# Designing an antibody against LSm8

How do you grip a surface that is part oil and part charge? On our target, the U6 snRNA-associated Sm-like protein LSm8, hydrophobic side chains lie among acidic and basic ones along β-strands and their loops. A binder has to cover the former without stranding the latter away from water. Every structure and effect here is computed, with outcomes drawn from a model's rating of the interface rather than from experiment.

The target: MTQTLESFINKVISVITGDGRNIVGLMKGFDQTINLVLEDSHERVFSEDAGVEQIPLGLYIVRGDNVAVIGELDEDLDKRLDFSKMKAPPLGPVWVHM

The starting antibody Fv: VH: EVQLVESGGGVVQPGGSLRLSCVASGFTIYDSALNWVRQAPGKGLEWVAFVFFGFNLEYYAESVRGRFTISRDDSKNTVFLQMDSLRPEDTAIYYCAKLEIDEETHRLHFAFEHWGQGTLVTVSS VL: QSALTQPASVSGSPGQSITISCTGTSSDFGNFSSISWYRQHPGEAPKAIIFDVSKRPSGISNRFSGSKFGNTASLTISGLQAEDEADYYCAAHTSLGQILFGGGTKVTVL

Structure prediction before any mutation:
Amino acid sequence: MTQTLESFINKVISVITGDGRNIVGLMKGFDQTINLVLEDSHERVFSEDAGVEQIPLGLYIVRGDNVAVIGELDEDLDKRLDFSKMKAPPLGPVWVHM
Amino acid sequence: EVQLVESGGGVVQPGGSLRLSCVASGFTIYDSALNWVRQAPGKGLEWVAFVFFGFNLEYYAESVRGRFTISRDDSKNTVFLQMDSLRPEDTAIYYCAKLEIDEETHRLHFAFEHWGQGTLVTVSS
Amino acid sequence: QSALTQPASVSGSPGQSITISCTGTSSDFGNFSSISWYRQHPGEAPKAIIFDVSKRPSGISNRFSGSKFGNTASLTISGLQAEDEADYYCAAHTSLGQILFGGGTKVTVL
């Protein structure tokens, strides 16, 4: 079953954008076009040569037309990850014409 | 051109009520982050309330929570601040101010780049 | 609600540089900080002169610069001029319902 956006309000969420960015933050609201308002947000940047870089974004609006995936972050599991040791190619654009 | 014009200030006794108006032009209040900021005579700036109607977000400073309420009239592009149970410490010039969204970074600007000229509220017996 | 700490007054002579400090706690500034600065001449509404710690709105002279180190933000006015005489306020905005202003600094041009 698909969760409604209301269920994500006041939850820490992970968003994958259409251009492959991973943005994490506390979701405070959404509007009619599914733009999302996030607090205390950051971007997680993956690379092959270094660990994951976390770039602070603060109060951030993710445009609805750039949202590909939304999920609630498992904070307990996330705390156990060692981002300094995670290396992976960056995710490319996630929207594909079929 | 973005403009904000406050009105509705006046003199009221403690315990009284006033409704302030902020008429906006050059943008739609539904799609914007707006704030009320006040300044007591001879004092500094104090944030009062935040609203972002499109996201159904409203926040109030602790000093006014439960006494002040924001509402709107979309047909007149106007934000209201209903102030009830007024106290002498609520005496101030009240400004309506707009936060900007950074088009390049998609972050809310943390600057009030557009201010009205303010409306004076005096609470005294 | 608490205020960010600013000096009550700062003075300088024309052509000099002055710096105004704005100090808060780590909770006031959070893991990131959006610091803004406002100039207010007597009888006027405040005017934004710095946002996002160090950025200037369009039309603001590059004589104004901002920085942040730890829990202290700074506004520097170089080449001090008579019109710089005003009150200056810092503000920190870490969440939607948490905007704190400094107490204000009166700048006097000697």

Numbering runs sequentially along each chain. Antibody residues carry VH or VL, and all others belong to the target. Each candidate is compared with the parent, the best design so far.

## 1. VH F52K/VL L96I

VH F52, in CDR-H2, grazes I61. VL L96, in CDR-L3, rests against K28, E39 and L59, with a backbone hydrogen bond to E39. The candidate scores far below the parent. The lysine finds no steady partner, and the isoleucine merely brushes E39. Lost packing probably matters, as may putting a charge near hydrophobic I61.

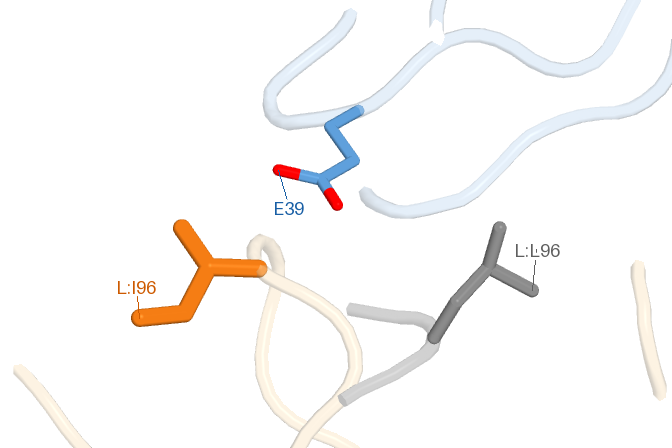
VL L96I near target E39, with the old binder laid onto the new pose; old side chains are gray, new ones orange and target residues blue. Throughout, dashed lines are the polar contacts of just the one model drawn; the discussion ignores those that don't recur across predictions.

## 2. VH F55Y/Y59R

VH F55 nestles among F30, D31, N35, L36 and V37, while VH Y59 just reaches K28. The calculation strongly disfavors this pair. No reliable pose emerges, so we can only guess: the added hydroxyl may not fit, or K28 may repel the arginine.

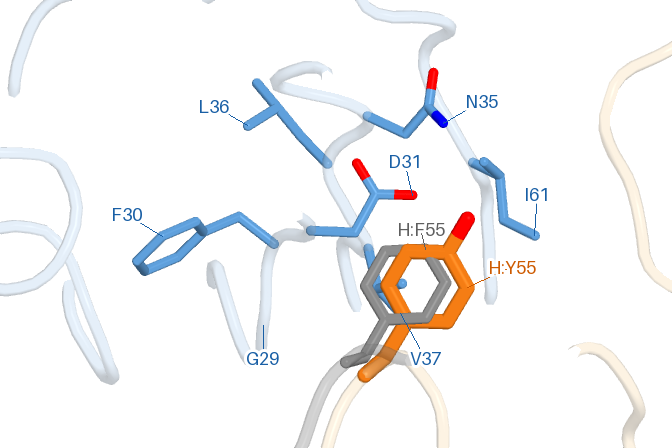
VH F55Y with target F30, D31, N35, L36 and V37.

## 3. VL G30A/F32K

Now to CDR-L1, where VL G30 has no lasting contact and VL F32 lies against G58. Predicted binding is improved, and this candidate becomes the parent. The alanine still has no partner and the lysine only skims P56, so contacts do not explain the gain.

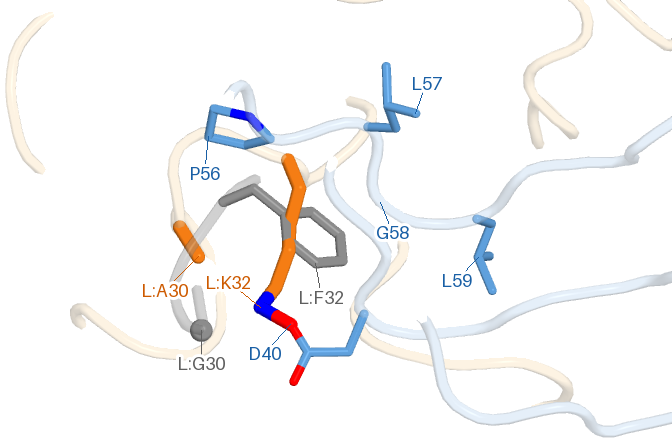
VL G30A/F32K near target P56, L57 and G58.

## 4. VH G54K/L108I/A111V/VL N31V

VH G54 lightly touches F30 and D31. VH L108, in CDR-H3, packs against L59 and pairs with its backbone. VH A111 and VL N31 have no regular partners. This set is expected to enhance affinity, and all four mutations are carried forward.

The pose shifts. VH K54 forms a salt bridge with D31, VH I108 contacts L59 and I61, and VL V31 meets P56 and L57; VH V111 has no steady contact. VH F50 now reaches L59, and VH F52 and VH F55 reach I61, although CDR-H3 gives up backbone hydrogen bonds. Charge pairing and broader hydrophobic cover plausibly outweigh that loss, but we cannot credit any one mutation.

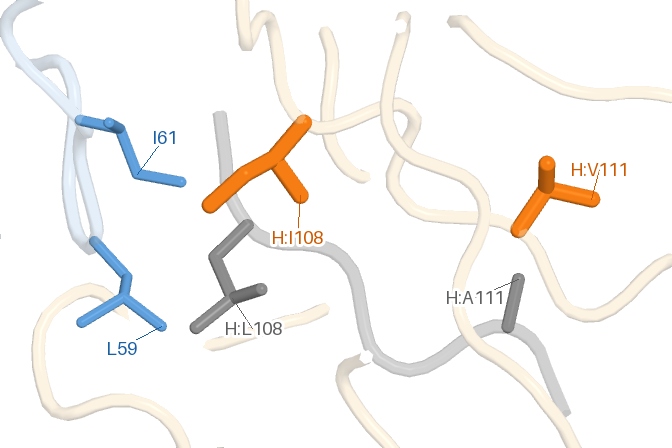
VH L108I/A111V with target L59 and I61.

## 5. VH L57M/Y59Q

In the new parent, VH L57 leans on K28, and VH Y59 both packs against E39 and hydrogen-bonds to it. By the model, this candidate is much less likely to bind. Methionine keeps K28, but glutamine loses E39, and the pose moves, pulling VH F50 and VH F52 off L59 and I61. The tyrosine may help hold the orientation.

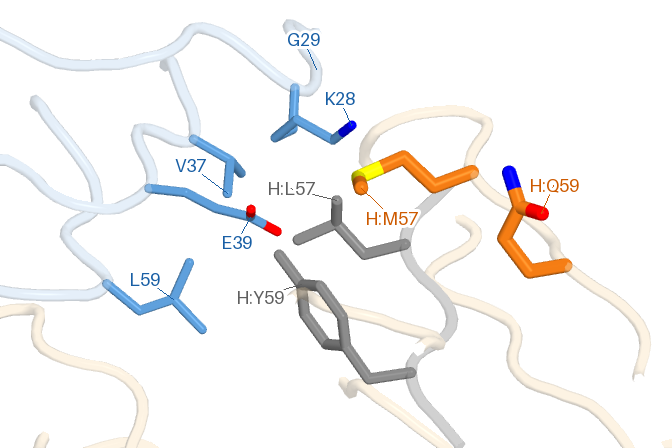
VH L57M/Y59Q with target K28, V37 and E39.

## 6. VH F50W/L57E/E104N/VL L96V

VH F50 covers L59, VH L57 meets K28, VH E104 has a backbone hydrogen bond to R63, and VL L96 sits against E39 and D40. Predicted binding falls sharply. The model cannot place the antibody with confidence. Tryptophan may crowd L59, and the new glutamate may lie too near E39, but both are conjecture.

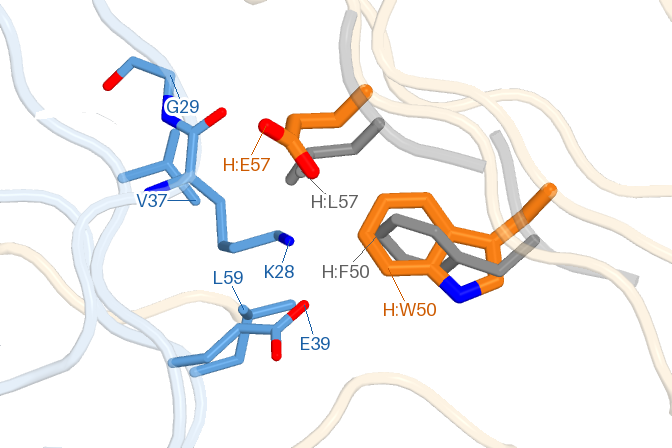
VH F50W/L57E with target K28, E39 and L59.

## 7. VH F50L/L57M/T105Y/VL L96M

Three of those positions change again, touching L59, K28 and the E39–D40 pair respectively, along with VH T105, which grazes R63. The result scores below the parent. VH M57 spreads onto G29 and V37, but VH L50 and VH Y105 lack steady contacts, and VL M96 keeps only D40. VH F55 and VH H106 also leave I61, so thinner cover there may contribute.

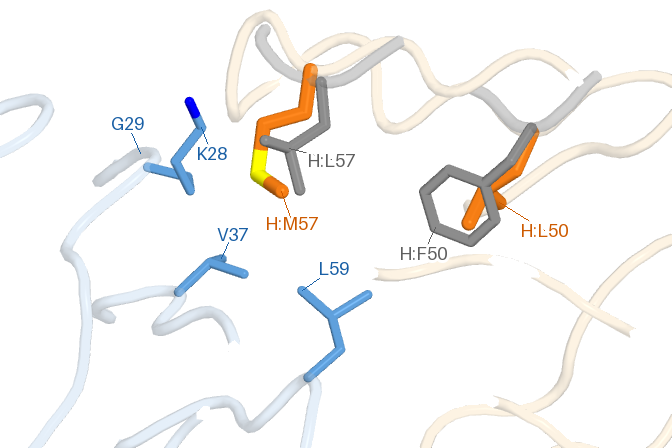
VH F50L/L57M with target K28, G29, V37 and L59.

## 8. VH I108L/F110L

VH I108 lies across L59 and I61, and VH F110 brushes L57 and L59. Changing both to leucine is expected to reduce affinity greatly. VH L108 keeps the same partners, yet the pose shifts: VH F50 loses L59 and VH Y59 loses E39, while VL L96 regains its starting contacts. Side-chain shape in CDR-H3 may therefore set how the other loops land.

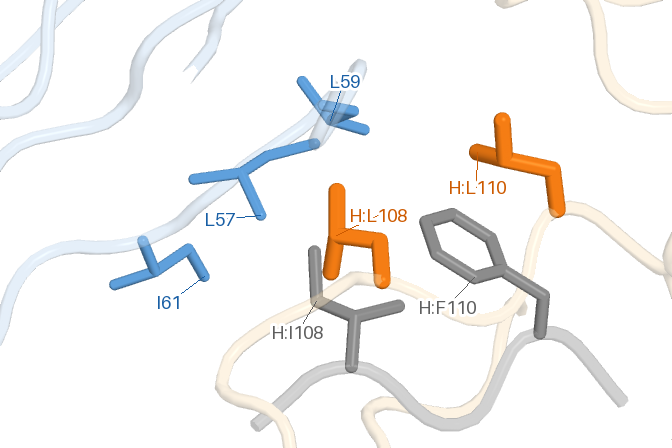
VH I108L/F110L with target L57, L59 and I61.

## 9. VH L57P/T105P

Prolines replace the leucine against K28 and the threonine skimming R63. The calculation disfavors them heavily. VH P57 still touches K28, the backbone at VH P105 hydrogen-bonds to Y60, and VH E103 gains a salt bridge with R63. However, VH F55 and VH H106 come off I61, perhaps because proline's constrained backbone reshapes the loops.

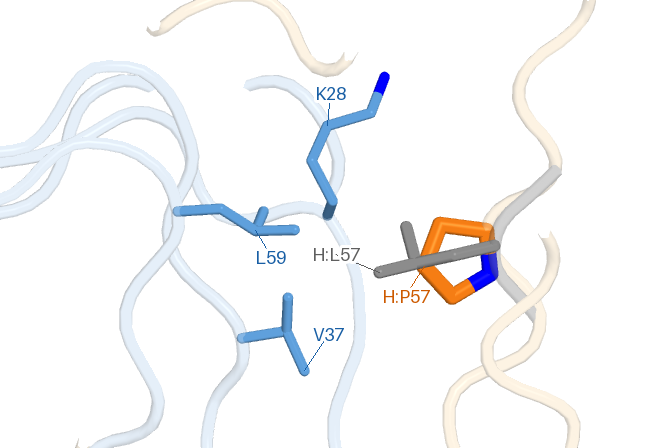
VH L57P with target K28, V37 and L59.

## 10. VH F55K/T105D/VL S95Y/L96E

VH F55 now sits among F30, D31, N35, V37 and I61, and VH T105 is at the edge of R63. VL S95 hydrogen-bonds to D40 through backbone and side chain, while VL L96 contacts E39 and D40. This candidate scores far below the parent. No trustworthy pose is found. Lysine in a partly hydrophobic hollow and glutamate beside acidic residues are both plausible liabilities.

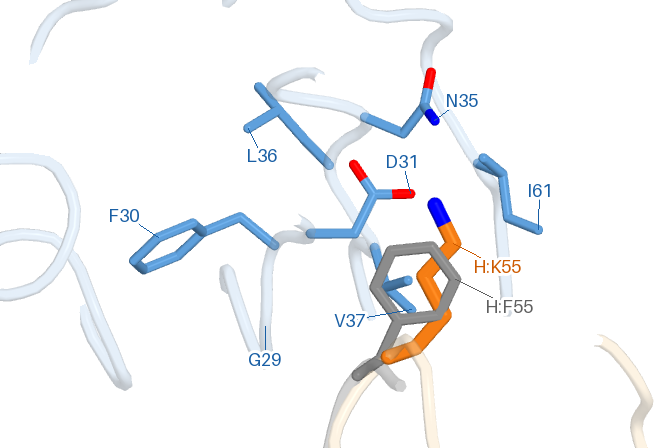
VH F55K, laid onto the parent's pose, with target F30, D31, N35, V37 and I61.

## 11. VH K54H/F55D/T105Y/VL A30M

VH K54 pairs with D31, and VH F55 fills the hollow beside it. VH T105 and VL A30 only brush R63 and P56, respectively. Binding becomes much less likely, by the model, and the pose is unresolved. Removing a positive charge and adding a negative one near D31 could turn attraction into repulsion.

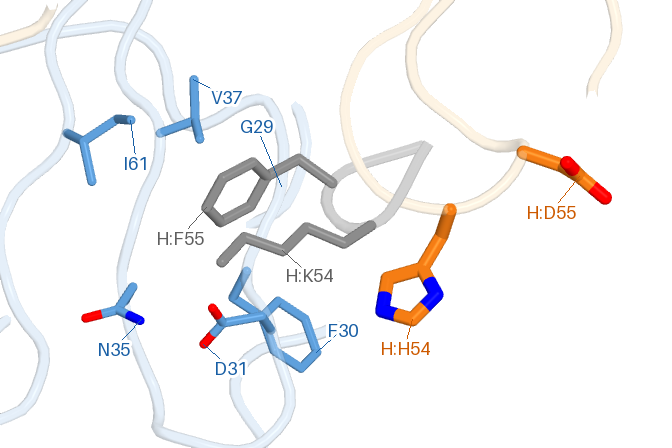
VH K54H/F55D, laid onto the parent's pose, with target F30, D31, N35 and V37.

## 12. VH F55Q/L57Y

Here we replace the ring in that hollow and the leucine on K28. Predicted binding is reduced. Glutamine hydrogen-bonds to D31 and the F30 backbone, while tyrosine spans K28, V37, E39 and L59 and hydrogen-bonds to E39. But VH K54 loses its salt bridge and VH Y59 loses E39. The newcomers seem to displace existing partners.

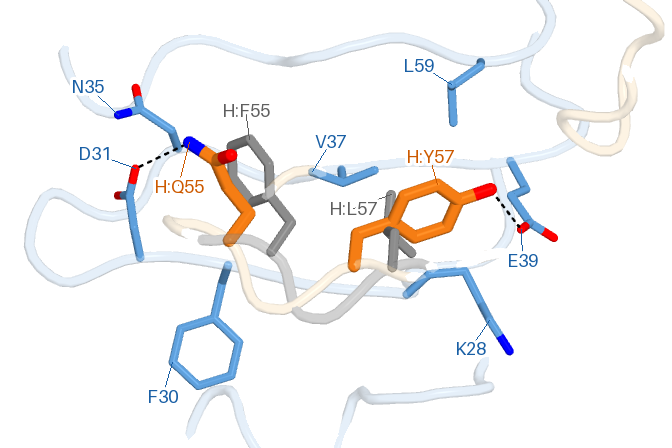
VH F55Q/L57Y with target F30, D31, V37, E39 and L59.

## 13. VH F50L/T105I

VH F50 rests on L59, and VH T105 has fleeting contact with R63. The calculation favors the parent. Neither replacement holds a steady contact. As in candidate 7, leucine seems too short to reach L59, although VH T105 changes both times too.

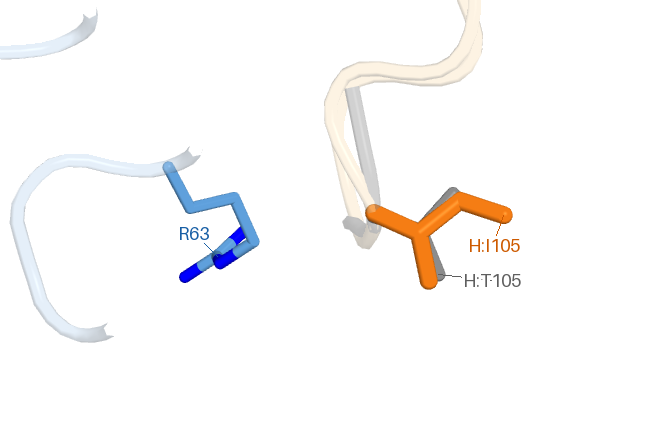
VH T105I near target R63.

## 14. VH K54G/VL L96A

This pair trims the lysine paired with D31 and the leucine against E39 and D40. Affinity is expected to drop. Glycine only grazes F30 and D31, and alanine hardly reaches E39. VH F52 picks up V37 and L59, apparently too little to offset the lost salt bridge and packing.

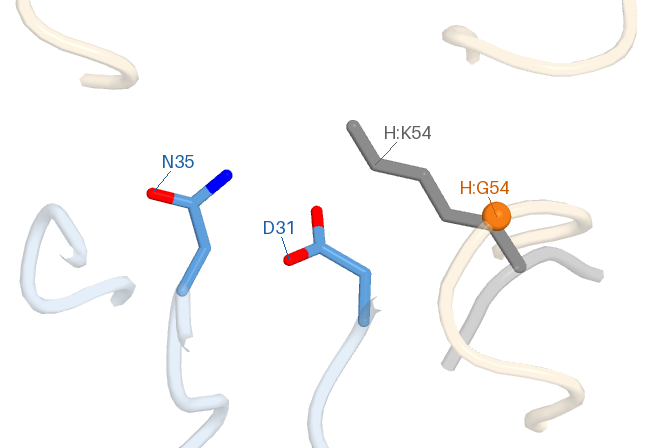
VH K54G near target D31 and N35.

## 15. VH F55P/VL S95I

The mutations replace the ring between F30 and I61 and the serine bonded to D40. The candidate scores far below its parent. Proline contacts only G29 and F30. Isoleucine touches D40 and G58 without the hydrogen bonds. The D31 salt bridge and VL L96's hold on E39 and D40 go too, so weakening at both ends is the likely cause.

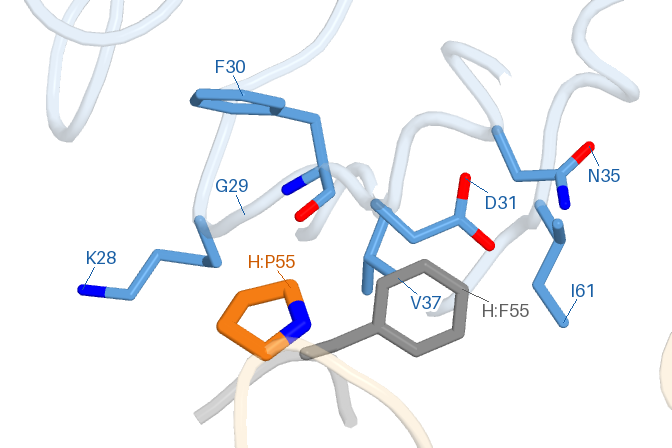
VH F55P with target G29, F30, D31, V37 and I61.

## 16. VH Y59F/H106P

VH Y59 hydrogen-bonds to E39. VH H106 does so to N35 and R63, and packs against I61 and R63. Predicted binding is greatly reduced. Without the hydroxyl, VH F59 only brushes K28 and E39, and proline engages Y60 instead of the histidine's partners. VH F50 and VH F52 also release L59 and I61. Either lost polar anchor could be responsible.

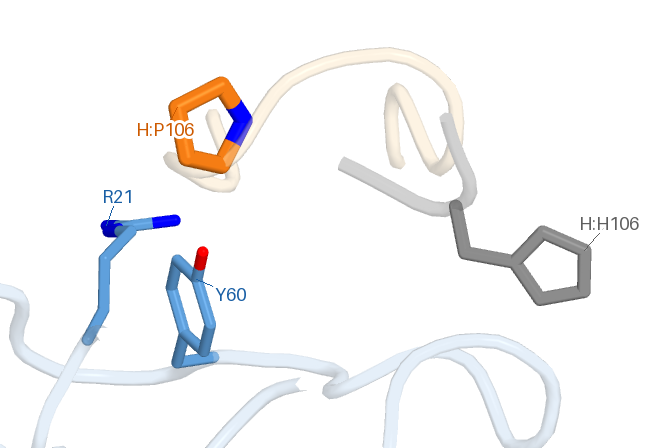
VH H106P with target R21 and Y60, the old binder laid onto the new pose.

## What this target wants

The best design is candidate 4, carrying VH G54K/L108I/A111V and VL G30A/N31V/F32K. It scores above the start, and its predicted interface is moderately confident.

Its sequence: VH: EVQLVESGGGVVQPGGSLRLSCVASGFTIYDSALNWVRQAPGKGLEWVAFVFFKFNLEYYAESVRGRFTISRDDSKNTVFLQMDSLRPEDTAIYYCAKLEIDEETHRIHFVFEHWGQGTLVTVSS VL: QSALTQPASVSGSPGQSITISCTGTSSDFAVKSSISWYRQHPGEAPKAIIFDVSKRPSGISNRFSGSKFGNTASLTISGLQAEDEADYYCAAHTSLGQILFGGGTKVTVL

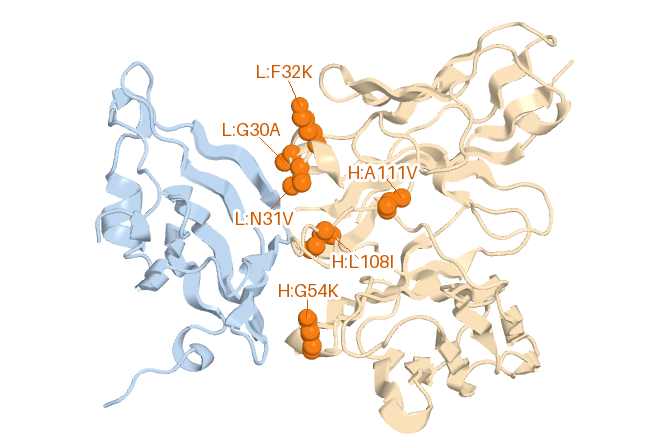
The final complex, with the target pale blue, the binder pale orange and side chains that differ from the start as orange spheres.

Because mutations always came in groups, the preference at each position is an inference. The predictions favor a hydrophobic center: phenylalanines at VH 50 and VH 52 and isoleucine at VH 108 over L59 and I61, with phenylalanine at VH 55 among F30, V37 and I61. Aliphatic side chains extend that cover, with VH L57 on K28, VL V31 on P56 and L57, and VL L96 against E39 and D40.

Around the rim, they favor matched polar partners: lysine at VH 54 for D31, tyrosine at VH 59 for E39, histidine at VH 106 for N35 and R63, and serine at VL 95 for D40.

They disfavor candidates that replace VH F55, shrink VH F50, strip those polar groups, put acids near D31, E39 or D40, or add prolines to the contacting VH loops. Even a conservative swap or a new hydrogen bond can come with lower predicted binding when existing contacts slip away.